Designing a minibinder for a bacterial 4-vinyl reductase (4VR) domain-containing protein

Target sequence: MISCTEFIPVYSELFIFLEQQGGKTAVIRFWEHLSDSFLTNLRDLVARKGLAGCYEYWSHTLSDEAADFKMSLDEDSHVFTIEMRRCPSKGRLLEEKSSKIYPDYCLHCDILYRRVLEPLGYEYHIDLSNSGDARCKLVVSEISIKSKAMYNQQE

Starting binder sequence: DDDDDDDDGEKKMKKFKKEFGRHMKVVLDFFPSDGPFDKEEIKKFMKRFYKIFLRALYDYKHIFKHN

This is the structural model for those sequences.
């Protein structure tokens, strides 16, 4: 999630600008660029520690943002979950009355984290159905050992 | 009183400037000089982005100088 408080409204307006200038394709390319630019720590933690790397990464970042959340790692099912009860990113946009809200703002969290996690062999899902209330739920699960081997052997 | 206590607000400001610079660079790097976007519209938008930095810098000096 975009988490620098002062920049959250400007990023929302930037997404509107990008869509006006280059369509949804330009917005998606910018989100991919953000992922490559800002999520190297997530990539490194997950590559080394798997789902425990997710837990470490988001424990640090969500605590720094004073987010209202519940996180769990189920080691038996190999599932990591975040229930976001008040997203500091979308929540800031809803509080900021003077800025335009990009309608698909929360979709950047799908693109950003999916771009990191799927190449490492993890399945990523985010439920944005309650994003209007600054709520979401994300789930990261291990794909089979066979799928990880195929990823590591890709040309 | 030592320099570490007096510098606490200055350290927070330095961190904010560094984070802002990082965001500015990432946004600017997305717009190559020969891209599909109008150069003048990019400049106008980036001026608004920079105004937010200046406002935050002013507010940060006012609020956090003593911490």
């Amino acid at each position: 999630m975009i988490s620098c408080t002062e920049f959250i409204p400007v990023y929302s307006e930037l997404f509107i600008f990008l869509e006006q200038q280059g369509g949804k394709t330009a917005v998606i390319r910018f989100w991919e660029h953000l992922s490559d630019s800002f999520l190297t720590n997530l990539r490194d933690l997950v590559a080394r520690k798997g789902l425990a790397g997710c837990y470490e990464y988001w424990s640090h970042t969500l605590s720094d943002e004073a987010a209202d959340f519940k996180m769990s790692l189920d080691e038996d099912s190999h599932v990591f979950t975040i229930e976001m009860r008040r997203c500091p990113s979308k929540g800031r946009l809803l509080e900021e009355k003077s800025s335009k809200i990009y309608p698909d703002y929360c979709l950047h969290c799908d693109i950003l984290y999916r771009r990191v996690l799927e190449p490492l062999g993890y399945e990523y899902h985010i439920d944005l159905s309650n994003s209007g209330d600054a709520r979401c739920k994300l789930v990261v699960s291990e794909i089979s050992i066979k799928s990880k081997a195929m990823y590591n052997q890709q040309e | 009183d030592d320099d570490d206590d007096d510098d606490d607000g200055e350290k927070k400001m330095k961190k904010f400037k560094k984070e802002f610079g990082r965001h500015m660079k990432v946004v600017l790097d997305f717009f190559p000089s020969d891209g599909p976007f109008d150069k003048e519209e990019i400049k106008k938008f980036m001026k608004r982005f920079y105004k937010i930095f200046l406002r935050a810098l002013y507010d940060y000096k006012h609020i956090f100088k003593h911490n």

Every structure and binding outcome here comes from computation, and none has been measured.

Step 1. A56G is predicted to have no effect on binding. In the binder's second helix, A56 rests against target E6, whereas glycine, lacking a side chain, makes no lasting contact. This small contact appears dispensable in the starting design. The parent sequence, meaning the best design so far, stays unchanged.

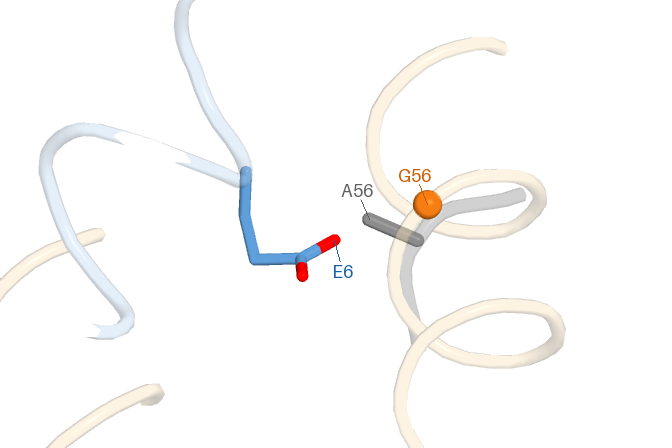
A56G beside target E6, with the old side chain in gray, the new residue in orange and target residues in blue. The close-ups each come from a single predicted structure, whose polar contacts are dashed; a bond that most other predictions lack is treated as absent in the text.

Step 2. With V27A in place, predicted binding falls. V27, in the binder's first helix, packs against target Y11 and L14, but the alanine variant cannot be placed on the target with confidence. Its contacts are therefore unknown, though alanine is plausibly too small to fill this hydrophobic site. V27 stays.

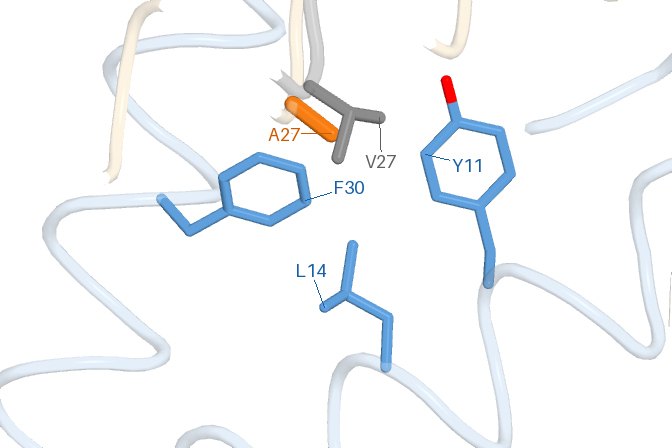
V27A with target Y11, L14 and F30.

Step 3. The I52L variant is compared with the parent sequence, and its predicted binding is equivalent. Both isomers pack against target V10 from the second helix. Target F7 gains binder F16 as a neighbor and loses binder F49. Either branching pattern seems to suit V10, and the substitution is not adopted here.

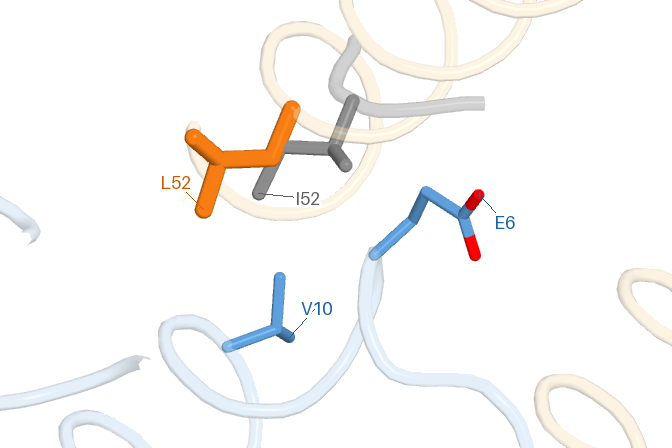
I52L with target E6 and V10.

Step 4. The binder receives H23W/F45Y, and the predicted outcome is a decline. In the first helix, H23 lies against target F7, Y11 and F38 and hydrogen-bonds to Y11. Tryptophan keeps that bond and the F38 contact but exchanges F7 for L34. In the second helix, Y45 touches target L14 and F17, where F45 touched E13 and L14. Binder V27 also loses target Y11. The larger rings may disturb the fit, but neither can be blamed individually, and both are discarded.

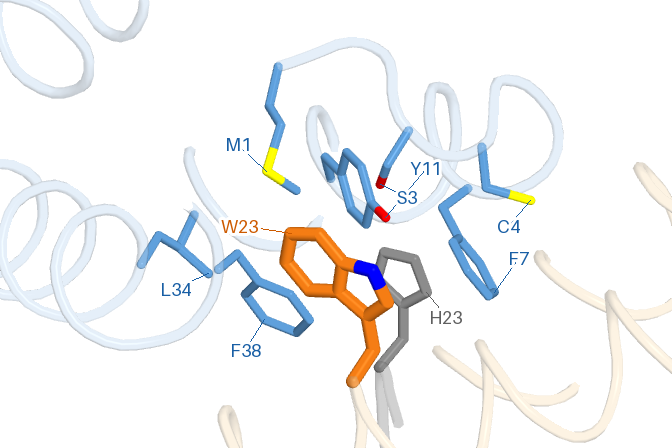
H23W with target residues including F7, Y11, L34 and F38.

Step 5. G21A/F45I/I63K is likely an improvement. Only position 45 holds a steady contact, and isoleucine shifts it from target E13 and L14 to L14 and F17, a more uniformly nonpolar patch. Binder F16 gains target I2 and F7, binder Y60 gains I2, and binder F30 loses target L18. Away from the target, alanine may steady the first helix better than glycine, and lysine may suit solvent exposure on the second. The credit cannot be divided, and all three enter the parent sequence.

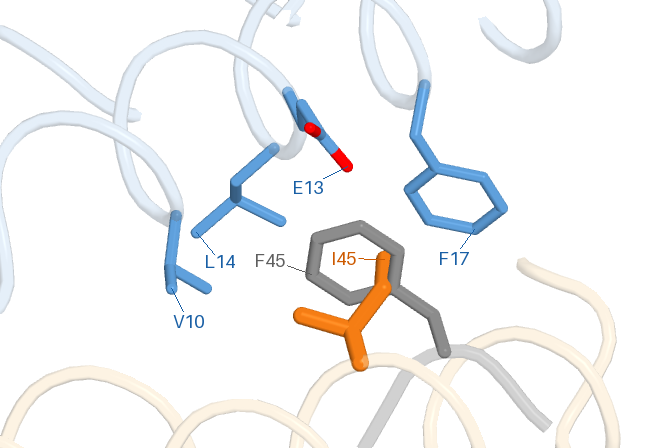
F45I with target V10, E13, L14 and F17.

Step 6. F16L improves predicted binding. F16, in the first helix, packs against target I2 and F7, while leucine only grazes F7. Binder Y60 also lets go of I2. These losses do not explain the gain, although they suggest that an aromatic ring is unnecessary here. L16 is carried forward.

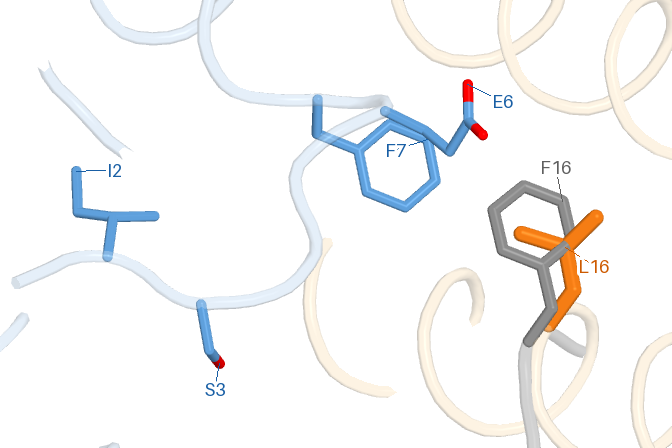
F16L with target I2, S3, E6 and F7.

Step 7. With I45E in place, predicted binding stays level. Glutamate keeps the contact with target F17, perhaps through its methylene groups, but gives up L14. Nearby packing rearranges: binder F20 gains target V10, for instance, and binder V27 trades target Y11 for F30. Since even a charge is tolerated, position 45 seems not to require a hydrophobic side chain. The parent sequence retains I45.

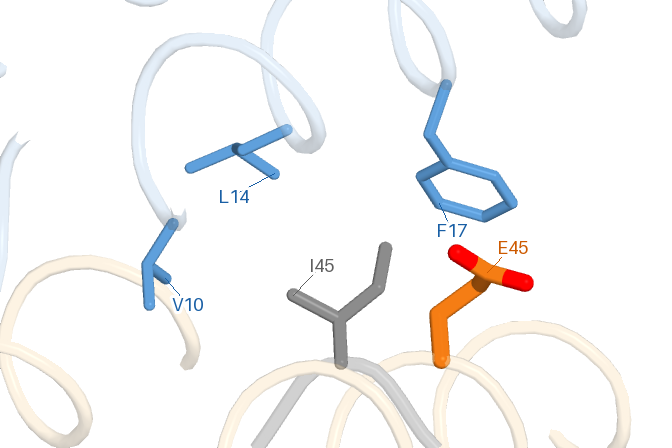
I45E with target V10, L14 and F17.

Step 8. The F30W/I52L variant is weighed against the parent sequence, and its predicted binding is better. Binder F30, at the end of the first helix, contacts target R29, F30 and H33, and the broader tryptophan ring extends to L18 and A26 as well. L52 keeps target F7 and V10 while trading E6 for P9. Binder F37 gains target G22, and binder R55 forms a salt bridge with target E96, though it also nears the like-charged R92. Because I52L was neutral in step 3, tryptophan is the likelier contributor, but that comparison used an earlier parent sequence. Both substitutions are kept.

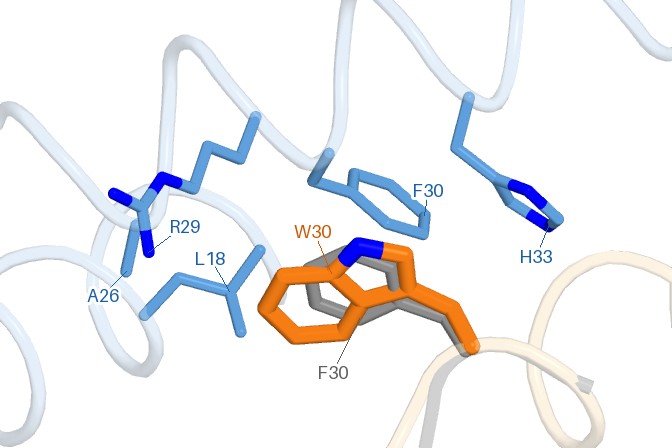
F30W with target L18, A26, R29, F30 and H33.

Step 9. The next change is D38H/F53V, and the predicted outcome is a steep decline. D38, in the loop between the binder's helices, makes a backbone hydrogen bond with target Q21, which is lost with histidine. V53, in the second helix, still touches target F7 but is much smaller than phenylalanine. The binder shifts on the target, and its E19, F31 and R48 lose target C4, F17 and V10, respectively. A loosened loop or an underfilled core could be responsible. Neither substitution is kept.

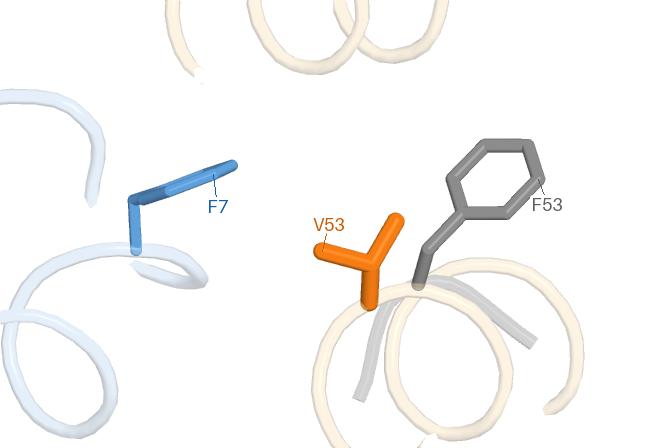
F53V with target F7, the old binder overlaid on the new pose.

Step 10. V26F/W30F/I45L is likely a major setback. In the first helix, F26 keeps valine's packing on target S37 and F38 and its backbone hydrogen bond to H33, and adds packing on target F30, H33 and L34. Phenylalanine at binder position 30 loses target A26, while L45 keeps L14 and F17. In the second helix, R48, F49 and L52 lose target V10, F7 and P9, respectively. The bulky F26 may lever that helix away, but no single cause is isolated. The parent sequence stands.

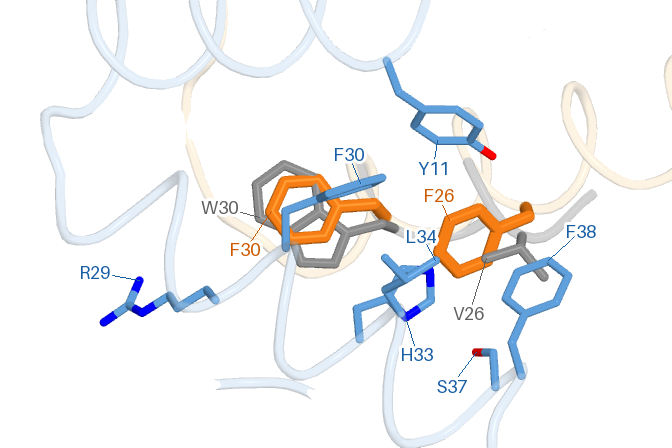
V26F and W30F with target residues including R29, F30, H33, L34, S37 and F38.

Step 11. M24L/F49L/Y58R sharply weakens predicted binding. F49, in the second helix, lies against target F7, V10 and Y11, and leucine keeps only V10. L24, in the first helix, brushes target F7, which methionine did not steadily touch. Position 58, in the second helix, has no regular target contact before or after. Binder V27 loses target Y11, and a new salt bridge between binder D34 and target R29 does not rescue the design. The loss cannot be assigned from this variant alone, and the set is dropped.

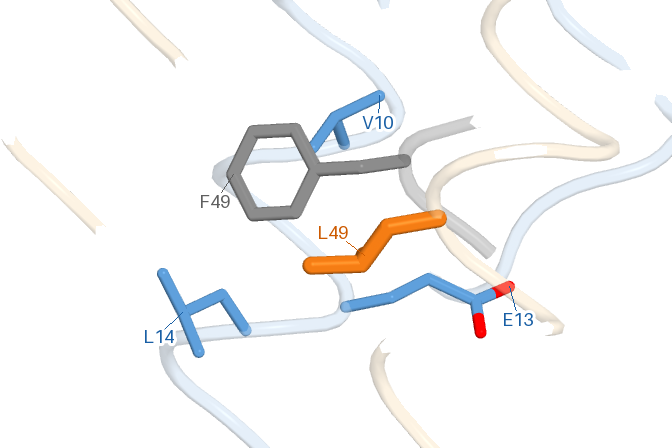
F49L with target V10, E13 and L14, the old binder overlaid on the new pose.

Step 12. With F64L in place, predicted binding falls steeply. Neither side chain at this position, late in the second helix, makes steady contact with the target, and the only contact lost is between binder R48 and target V10. That hardly explains so large a drop. F64 may instead support the binder's own fold, and it is retained.

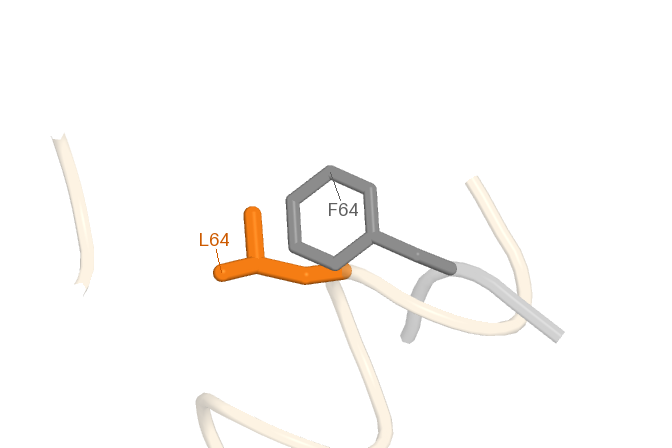
F64L with the old binder overlaid on the new pose and no target residue near enough to draw.

Step 13. The F49L variant is set against the parent sequence, and its predicted binding is about equal. Leucine gives up target F7 and Y11, keeps V10 and gains L14. Binder L16, E19 and F20 pick up target E6, F7 and V10, respectively, perhaps offsetting losses such as that between binder V27 and target Y11. This points to M24L, Y58R or the combination as the trouble in step 11. With no gain, F49 stays.

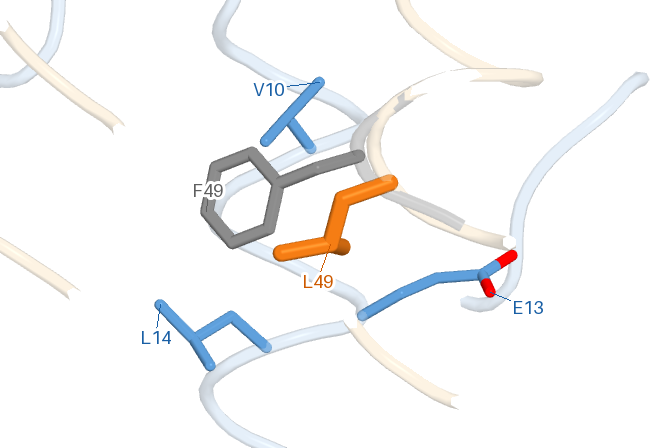
F49L with target V10, E13 and L14, the old binder overlaid on the new pose.

Step 14. The binder takes on E19I/D34E/F49L, and the predicted outcome is a large decline. In the first helix, position 19 moves from target C4 to F7. In the loop, D34 has no steady partner, whereas the longer glutamate packs against target R29 and forms a salt bridge with it. L49 again touches target V10 and L14, and binder F37 loses target F17 and G22. As F49L alone is tolerated, suspicion falls on the other two substitutions. None is adopted.

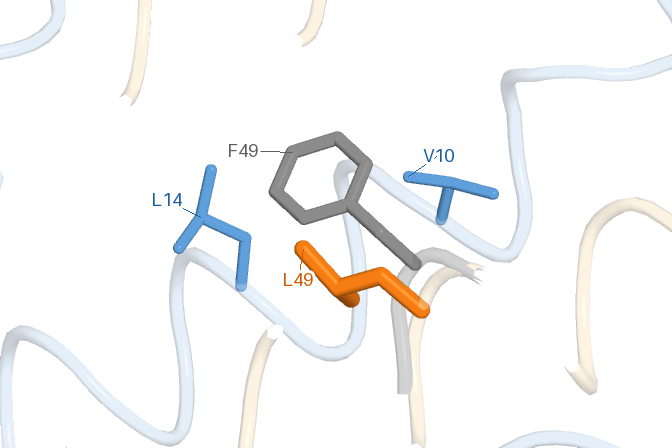
F49L with target V10 and L14, the old binder overlaid on the new pose.

Step 15. F37Y is likely a severe setback. From the binder's loop, F37 nestles against target F17, L18, Q21, G22 and A26. Tyrosine keeps F17, L18 and Q21 but loses G22 and A26, and binder L52 loses target P9. Binder D34 gains a salt bridge with target R29, to no avail. The added hydroxyl probably finds too little room, or no polar partner, beside the target's small glycine and alanine. F37 stays.

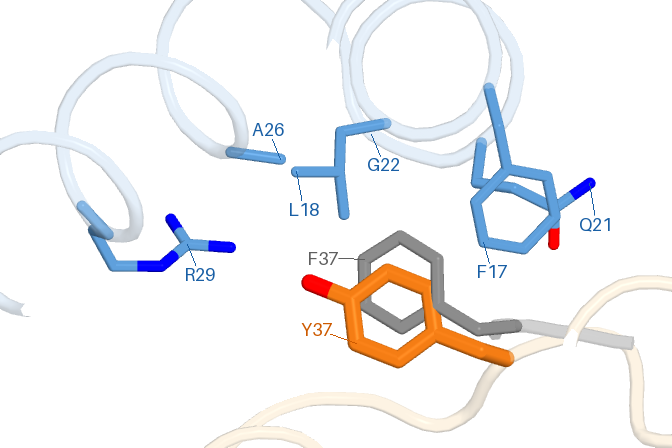
F37Y with target F17, L18, Q21, G22, A26 and R29.

Step 16. D34E/R48K/F49L greatly weakens predicted binding. R48, in the second helix, packs on target V10, forms a salt bridge with E13 and hydrogen-bonds to S99. Lysine keeps only the salt bridge and sits near target K100, which may repel it. E34 again pairs with target R29, L49 touches V10 and L14, and binder F37 again loses target F17. Arginine seems the better fit, but since D34E also appears in step 14, lysine need not be the cause. All three are discarded.

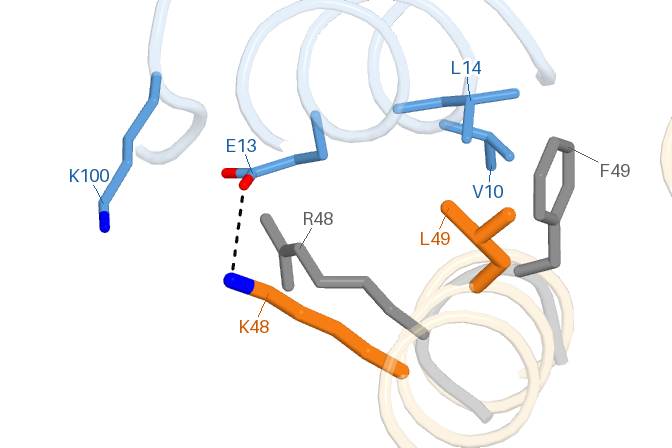
R48K and F49L with target V10, E13, L14 and K100, the old binder overlaid on the new pose.

Step 17. With D3E/A56G in place, predicted binding falls. Position 3, near the start of the first helix, makes no steady target contact with either acid. G56 only skims target E6, against which alanine packed. Among other shifts, binder V27 loses target Y11 and binder F37 loses G22. A56G was neutral in step 1, so the cost may come from D3E, the pairing or the changed parent sequence; the contacts do not settle it. Neither is kept.

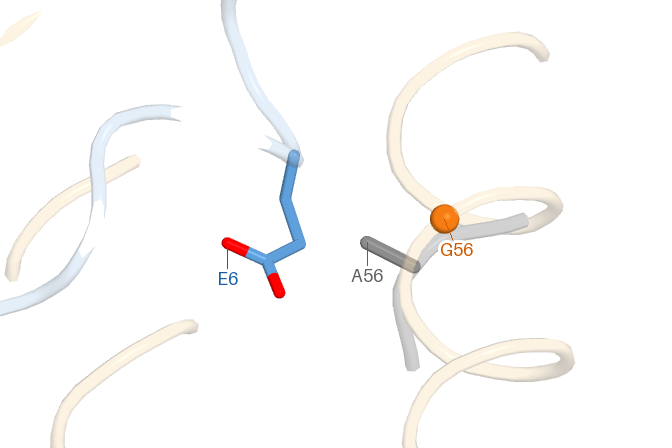
A56G with target E6, the old binder overlaid on the new pose.

Step 18. The D34E variant is compared with the parent sequence, and its predicted binding is far worse. Glutamate gains the salt bridge with target R29, but binder F31 loses target L18, and binder F37 loses G22 and A26. The longer side chain may distort the loop, trading hydrophobic packing for a less valuable ion pair. This substitution could by itself account for the declines in steps 14 and 16, and D34 is retained.

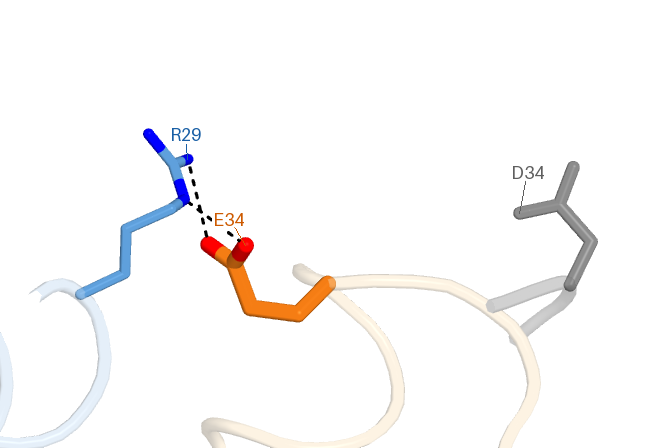
D34E with target R29, the old binder overlaid on the new pose.

The best design overall is the one from step 8. It carries F16L/G21A/F30W/F45I/I52L/I63K and is predicted to bind far better than the starting design, with a confidently modelled interface.

Final binder sequence: DDDDDDDDGEKKMKKLKKEFARHMKVVLDWFPSDGPFDKEEIKKIMKRFYKLFLRALYDYKHKFKHN

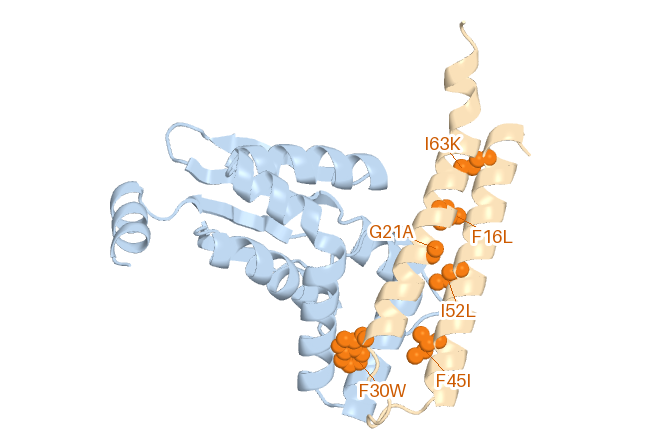
The final complex, with the target in pale blue, the binder in pale orange and the side chains that differ from the start as orange spheres.

For this target, the predictions favor a largely hydrophobic surface that covers the helix bearing F7, V10, Y11, L14, F17 and L18, along with the neighboring helix from A26 to F38. On the binder's first helix, they favor leucine over phenylalanine at 16, valine over alanine at 27 and, probably, tryptophan at 30. H23, which hydrogen-bonds to target Y11, and the compact V26 are worth keeping, though larger replacements were tried only in combinations. In the binder's loop, F31 and F37 cover target F17 and L18, and the predictions clearly prefer phenylalanine at 37 and aspartate at 34.

The binder's second helix is more forgiving where it meets the target: position 45 accepts isoleucine or glutamate, 49 phenylalanine or leucine, and 52 isoleucine or leucine. Its R48 and R55 supply salt bridges to target E13 and E96. The predictions argue against adding a hydroxyl at 37, lengthening 34 to reach target R29, and shrinking F64, which matters despite making no steady contact with the target.